The target is a RelE/ParE family toxin from a type II toxin-antitoxin system of Enterobacteriaceae. The site on it combines a strand near the N-terminus with the neighboring helices, and our binder is a 122-residue nanobody.

Target sequence: MRIIKLMPKANEDLEGIWYYSYHHFGEPQADRYVEHLSDVLQILSNNNIGTPRSELGEGIFVLPFERHVIYFLQSPGEIIVIRILNQNQDATRHLHWS

Starting nanobody: EVQLVESGGGLVQPGRSLTLSCAASGFSIGLGISGWYRQAPGKQRELVAAIAAGRTEYADSVKGRFTISRDNAKNSIYLQMNSLRPEDTALYYCALSLTVQPESLDVDYDYWGQGTQVTVSS

Predicted starting complex, target first:
């Protein structure tokens, strides 16, 4: 089991996702979406899943989740979630590595 | 910018109850860890209660008396404090962590509030 940490920008992405869902579909749906995301992150913490996307940056992996894509780095003990972007967004315009 | 604003502290008699609130802005509380810490004069800050997805943890001294909860729509965390005792007198801090699914909820927290004073006295 690996520890998952969110970068501050990924937490901002999540805030936007929750409020968009809340305003368009109501609180129960927004809560269920975040709960499902939490479940997917638990699966990720226990399994080596996701697809490498080296063209977005060294060490970048992606994992689709409903209408979004989770962008992350991984190491033996840790997963760092960089961004959670809508599947229609251009990842190269939204990802900035240093 | 992340901001945490605690409220609900005050002076109360032993055996009474208080509810502390912490309103978060610029931070989604849904995936990370939310915690309440307290610091009495001359003592180290200590974890009182913490909540994460599917888990809660409490200090032994408050188990059965205090309850932590979250309200995602208000992006707020709460501490219900029942059966208050003089030894519960402290400055209570809200804290948030970007860590998800650790083994212990007593972790390094990334953001801290200013604190709200709880005084339990006759």
């Amino acid at each position: 089991m690996r520890i998952i940490k969110l970068m501050p920008k990924a937490n901002e992405d999540l805030e936007g996702i929750w409020y968009y869902s809340y305003h368009h579909f109501g609180e129960p749906q927004a809560d269920r979406y975040v709960e499902h995301l939490s479940d997917v992150l638990q699966i990720l913490s226990n399994n080596n899943i996701g697809t490498p996307r080296s063209e977005l940056g060294e060490g970048i992996f992606v994992l689709p989740f409903e209408r979004h894509v989770i962008y992350f780095l991984q190491s033996p003990g840790e997963i760092i979630v960089i961004r959670i972007l809508n599947q229609n967004q251009d990842a190269t315009r939204h990802l900035h590595w240093s | 910018e992340v901001q945490l604003v605690e409220s609900g502290g005050g002076l109360v008699q032993p055996g009474r109850s208080l509810t502390l609130s912490c309103a978060a802005s610029g931070f989604s509380i849904g995936l990370g860890i939310s915690g309440w810490y307290r610091q009495a004069p001359g003592k180290q800050r200590e974890l009182v209660a913490a909540i994460a997805a599917g888990r809660t943890e409490y200090a032994d001294s408050v188990k059965g008396r205090f309850t932590i909860s979250r309200d995602n729509a208000k992006n707020s965390i709460y501490l219900q404090m029942n059966s208050l005792r003089p030894e519960d007198t402290a400055l209570y801090y809200c804290a948030l962590s970007l860590t998800v699914q650790p083994e212990s909820l007593d972790v390094d927290y990334d953001y801290w509030g200013q604190g709200t004073q709880v005084t339990v006295s006759s």

Numbering is sequential along each chain and follows no antibody scheme. The binder's CDR3 loop pairs with the target strand at I4 and L6, while CDR1 lies against helical target residues including N11, L14 and V34. All structures here are modeled, so every effect on binding is a prediction rather than a measurement. Each mutant is made from, and compared with, the best binder so far, which we call the baseline.

We begin with G30L and P102A. Binder G30 only grazes target V34, and binder P102 has no steady contact. Is binding up, down or flat?

Result: Up, by a large predicted margin, and this mutant becomes the baseline. L30 packs against target L14 and W18, while A102 brushes target M1 and I3. Binder Q101 gains a backbone hydrogen bond to target I4, though some CDR1 contacts are lost. Leucine plausibly covers a hydrophobic patch that glycine leaves bare, but either mutation may contribute.

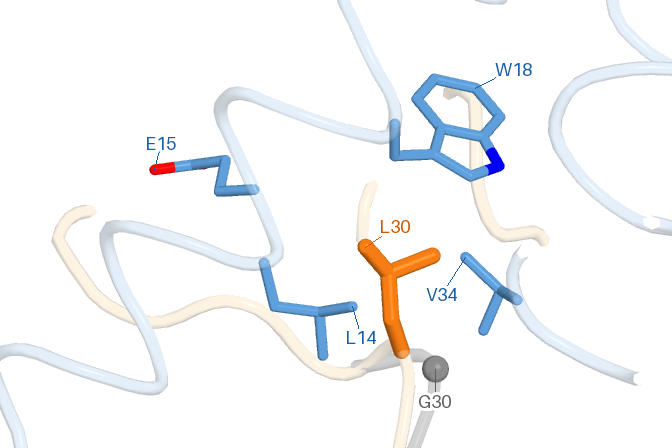
G30L beside target L14, E15, W18 and V34, with the old residue gray, the new one orange and the target blue. Here and below, any dashes link polar atoms that lie close in one sampled model; the discussion ignores those that don't recur across predictions.

Next come T99L and Q101Y. Binder T99 skims the target strand, while Q101 rests on target I4 and bonds to its backbone. True or false: binding changes very little?

Result: False; predicted binding deteriorates sharply. L99 meets target K5, and Y101 adds target M1, Q42 and S45, but binder L98 loses its packing against target L6. The aromatic ring may be too bulky here, although its effect is not isolated.

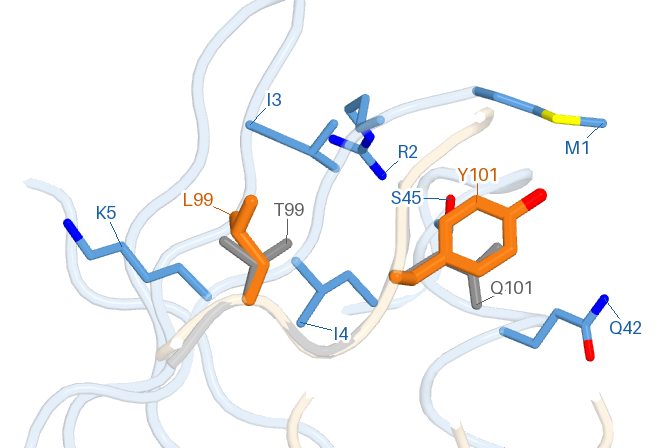
Q101Y and T99L with target M1, I4, K5, Q42 and S45.

Now take L98Y with Q101T. Binder L98 touches target L6, P8 and N11, Q101 touches target I4, and both pair with the strand's backbone. Which binds more tightly, mutant or baseline?

Result: The mutant, as modeled, and both mutations carry forward. Y98 and T101 keep the same partners, so the contacts do not explain the gain.

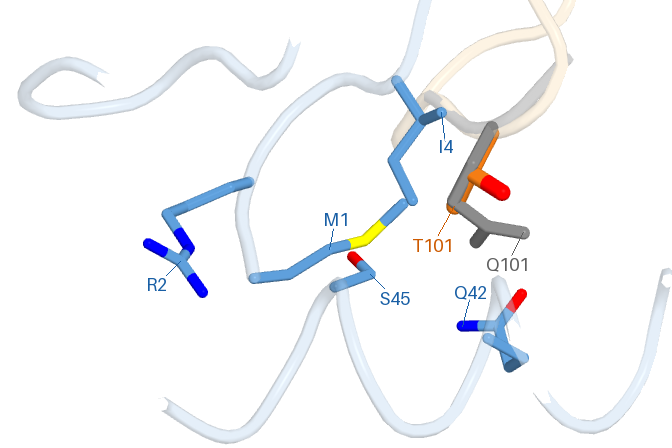
Q101T with target M1, I4, Q42 and S45.

Consider S28K and Y98V. Binder S28 makes a backbone hydrogen bond to target N11 and touches E15, while Y98 lies against target L6, P8 and N11. Does binding rise?

Result: No, it is predicted to fall steeply. K28 bonds to target Y19 in place of N11, and V98 keeps its backbone pairing but packs only against target K5. Both positions let go of target N11, which may account for some of the loss.

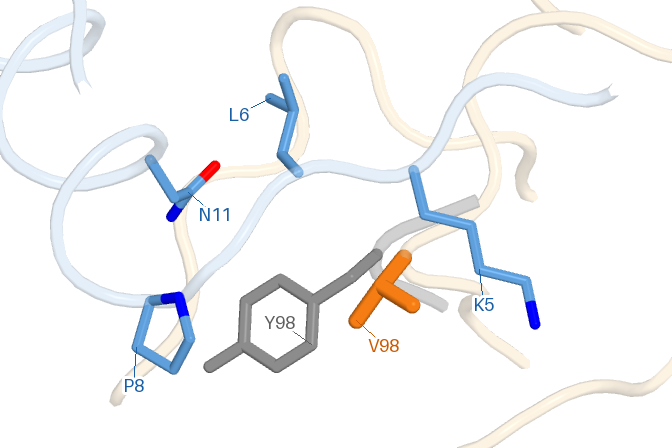
Y98V with target K5, L6, P8 and N11.

Binder L31 nestles among target L14, V34, L37 and S38. Could you judge whether L31M makes a better or a worse binder?

Result: Neither; predicted binding stays comparable, and we keep leucine. M31 holds all those partners except target V34, suggesting that another flexible hydrophobic side chain can do the same job.

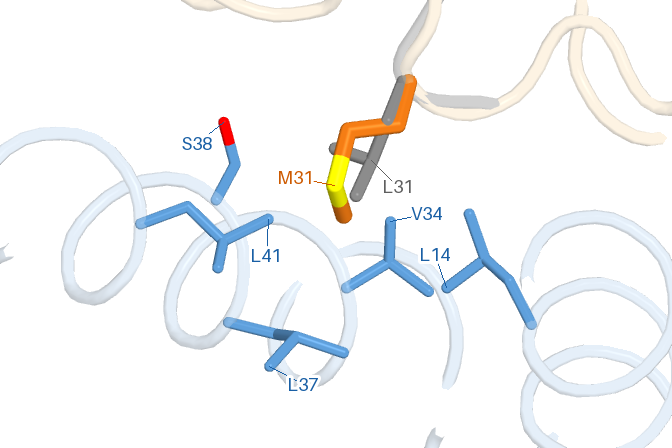
L31M with target L14, V34, L37, S38 and L41.

Staying in CDR1, try F27Q with L30M. Binder F27 hardly reaches target N11, and L30 sits on target L14 and W18. Up, down or flat?

Result: Down, and far down in the prediction. Q27 remains peripheral and M30 adds target V34, but binder Y98 stops packing against target L6 and N11. Perhaps phenylalanine supports the loop's shape, or methionine fits less snugly; this pair cannot tell us which.

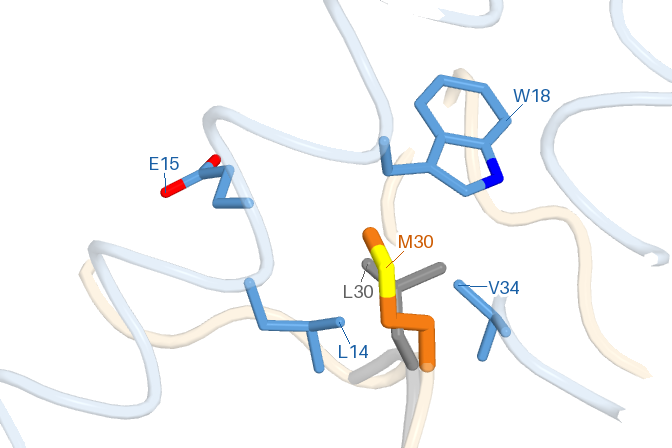
L30M with target L14, E15, W18 and V34.

Here are Y98H and E103R. Binder Y98 covers target L6, P8 and N11, and E103 touches target M1. True or false: binding stays much the same?

Result: False; modeled binding deteriorates. R103 still touches target M1. H98 adds a hydrogen bond to the backbone of target L6 but packs only against P8, so the smaller, more polar ring may cover this surface less well.

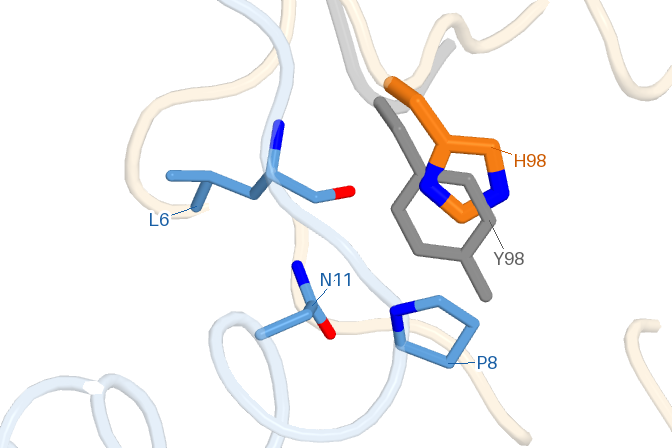
Y98H with target L6, P8 and N11.

Now pair L30I with T99R. Binder L30 contacts target L14 and W18, while T99 lightly touches target I3, I4 and K5. Which holds the target more tightly, this mutant or the baseline?

Result: The baseline is predicted to. Yet I30 adds target V34, R99 packs against target I3 and K5, and binder framework residue A73 reaches target W18, Y19 and Y22. The binder may have shifted, but these added contacts do not explain the loss.

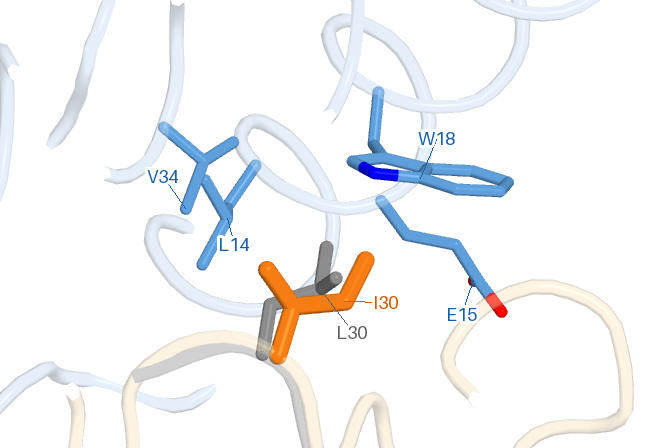
L30I with target L14, E15, W18 and V34.

Suppose we make Y98L and V100L. Binder Y98 meets target L6, P8 and N11, and V100 sits against target I4 and L6. Does binding rise?

Result: No, computed binding falls. Both leucines keep those contacts, but binder T101 loses its backbone hydrogen bond to target I4. Valine, branched close to the backbone, favors an extended strand, so replacing it may loosen the pairing; losing tyrosine may also matter.

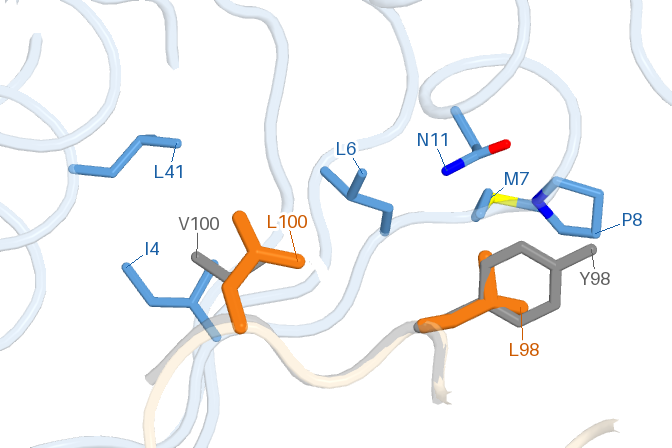
Y98L and V100L with target I4, L6, P8, N11 and L41.

Binder T101 packs against target I4 and pairs with its backbone. Would you expect T101I to give a better or a worse binder?

Result: A better binder, by prediction, and our new baseline. I101 keeps the pairing and extends to target L41 and Q42, although binder Y98 loses its packing against target L6. Isoleucine retains threonine's branching and offers more nonpolar surface, which probably helps it bridge the target's strand and helix.

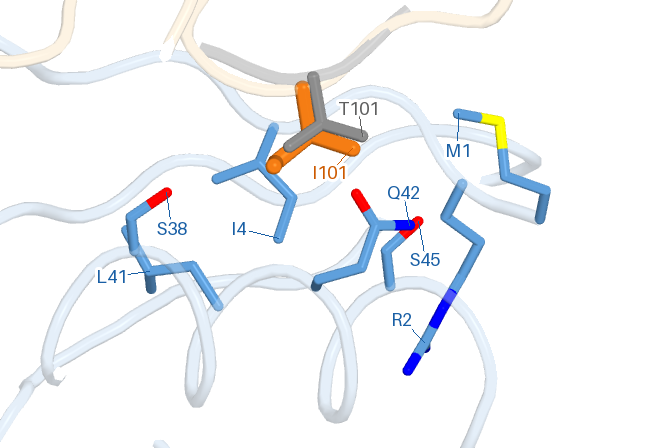
T101I with target I4, S38, L41, Q42 and S45.

Next door, binder A102 only brushes target M1. After A102S, is binding up, down or flat?

Result: Flat in the model, so alanine stays. S102 makes only glancing contact with target M1 and I3, which likely leaves its hydroxyl little to do.

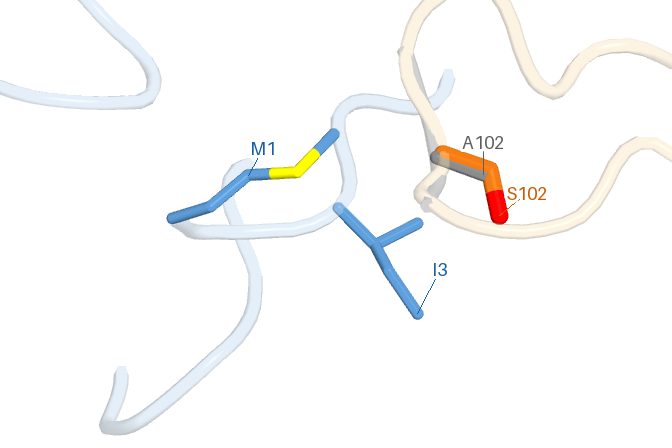
A102S with target M1 and I3.

Take S28L with I101V. Binder S28 has its backbone bond to target N11 and touches E15; I101 contacts target I4, L41 and Q42. True or false: these mutations make little difference?

Result: False; binding is expected to weaken. L28 and V101 retain the same partners, so the contacts offer no explanation.

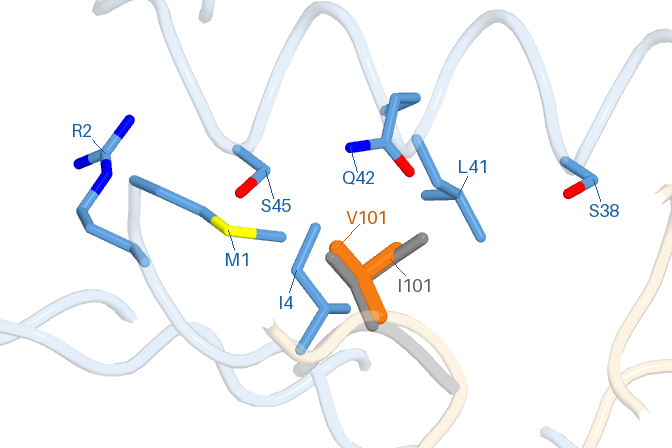
I101V with target I4, L41 and Q42.

Now combine I101V with E103R instead. Binder I101 again starts on target I4, L41 and Q42, and E103 on target M1. Which binds more tightly, mutant or baseline?

Result: Neither; their predicted binding looks equivalent, and the baseline stands. V101 and R103 preserve the contacts. Unless their effects cancel, both are tolerated, which points to S28L and Y98H as the likelier costs in the earlier pairs.

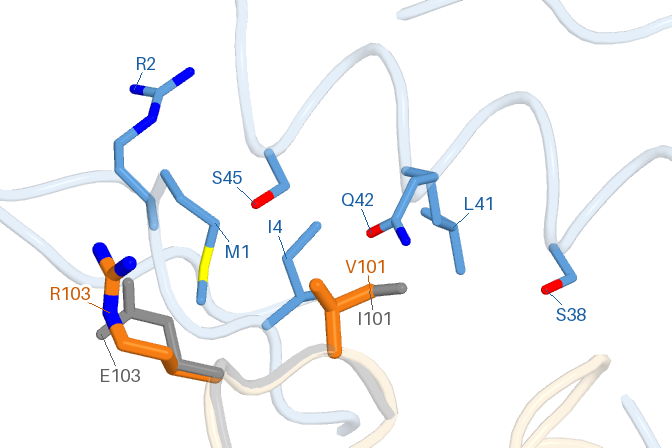
I101V and E103R with target M1, I4, L41 and Q42.

Consider two tryptophans, L30W and Y98W. Binder L30 rests on target L14 and W18, and Y98 on target P8 and N11. Does binding rise?

Result: No, the prediction is that it falls. W98 keeps tyrosine's contacts, and W30 spreads onto target E15, Y19 and V34, while binder S28 loses its hold on target N11 and E15. The large ring at position 30 may displace its neighbor, though neither mutation is tested alone.

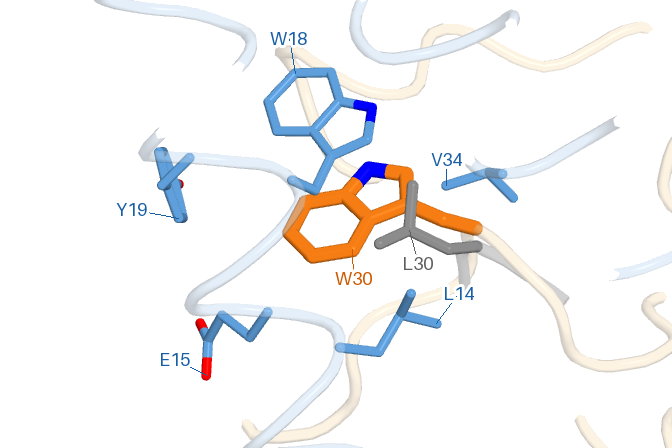
L30W with target L14, E15, W18, Y19 and V34.

This time Y98W comes with I101F. Binder Y98 touches target P8 and N11, and I101 touches target I4, L41 and Q42. May I ask whether this makes a better or a worse binder?

Result: A far worse binder, as computed. W98 again keeps its partners, but F101 trades target L41 for M1 and S45. Tyrosine sits similarly at this position, suggesting that an aromatic ring cannot settle where isoleucine does.

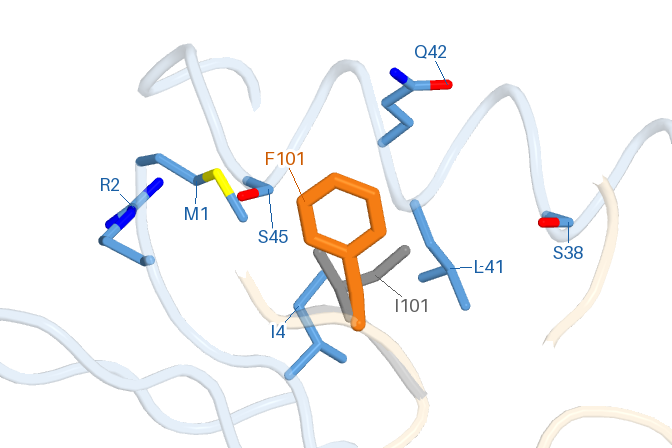
I101F with target M1, I4, L41, Q42 and S45.

Binder V100 pairs with the backbone of target I4 and packs against I4 and L6. With V100M alone, is binding up, down or flat?

Result: Down, in the prediction. M100 keeps the backbone bond and reaches target L41 but gives up packing against I4. A short, branched side chain seems to suit this strand better than a long one.

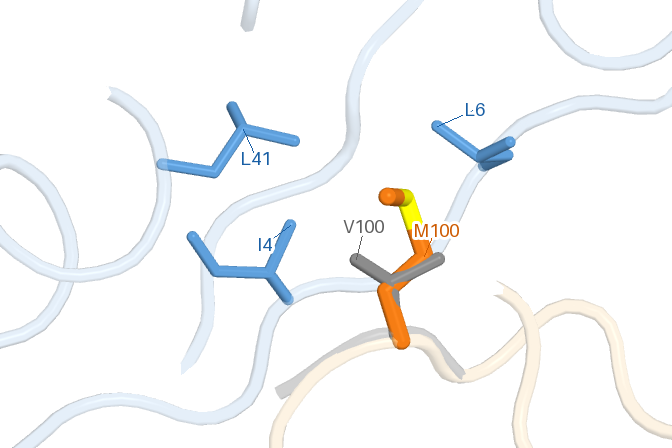
V100M with target I4, L6 and L41.

In the current baseline, binder T99 leans on target K5. True or false: T99Y changes binding very little?

Result: True, as modeled, and threonine stays. Y99 touches both target I3 and K5. Side chains alternate sides along a strand, so this one probably faces away from the hydrophobic groove and has room to vary.

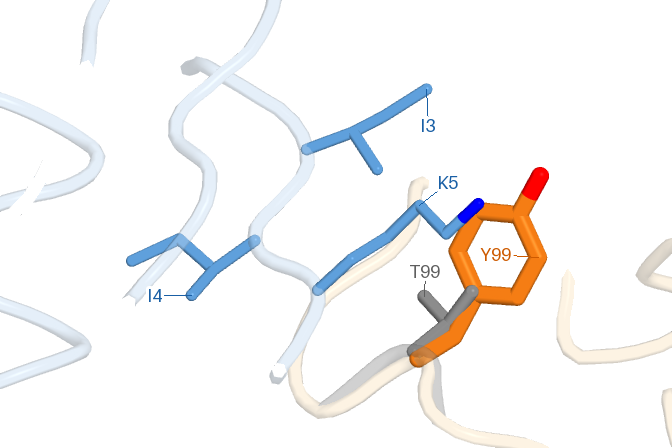
T99Y with target I3, I4 and K5.

Now take S28W and V100W. Binder S28 engages target N11 and E15, and V100 engages target I4 and L6. Which binds more tightly, mutant or baseline?

Result: The baseline, by a wide predicted margin. W28 adds target L14 and W18, W100 reaches target L14 and V34, and binder L31 loses target L14, L37 and S38. The rings appear to crowd that leucine out of its seat.

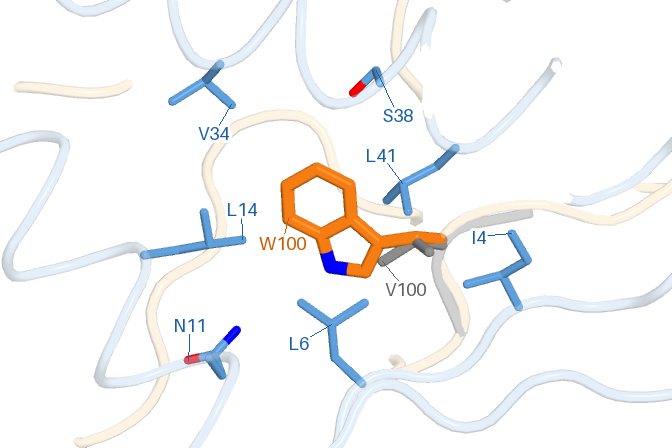
V100W with target I4, L6, L14, V34 and S38.

The best design overall is therefore the baseline reached with T101I. Relative to the start it carries G30L, L98Y, Q101I and P102A, and it is predicted to bind far better.

Final nanobody: EVQLVESGGGLVQPGRSLTLSCAASGFSILLGISGWYRQAPGKQRELVAAIAAGRTEYADSVKGRFTISRDNAKNSIYLQMNSLRPEDTALYYCALSYTVIAESLDVDYDYWGQGTQVTVSS

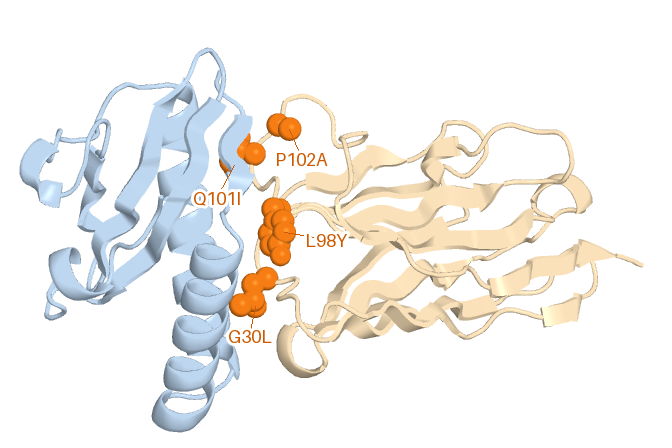
The final complex, with the target pale blue, the binder pale orange and the side chains that differ from the start as orange spheres.

So what does this target want? The predictions favor a CDR3 that pairs backbone to backbone with target I4 and L6 through binder positions 98, 100 and 101. They favor tyrosine at 98 against target P8 and N11, compact valine at 100, and a branched hydrophobic residue at 101 that reaches target L41, either isoleucine or probably valine. In CDR1, the favored arrangement has small serine at 28 beside target N11, leucine at 30 on target L14 and W18, and leucine or methionine at 31. Binder N72 also contacts target W18 and D31, but no mutant tests its importance.

Binder positions 99, 102 and 103 each tolerate some change. The predictions argue against longer side chains at 100, aromatics at 101, valine or histidine at 98, bulky residues at 28 and replacing leucine at 30, though most of that evidence comes from paired mutations. Above all, they favor side chains that fit without disturbing their neighbors, since several mutants touch more of the target and are still predicted to bind less well.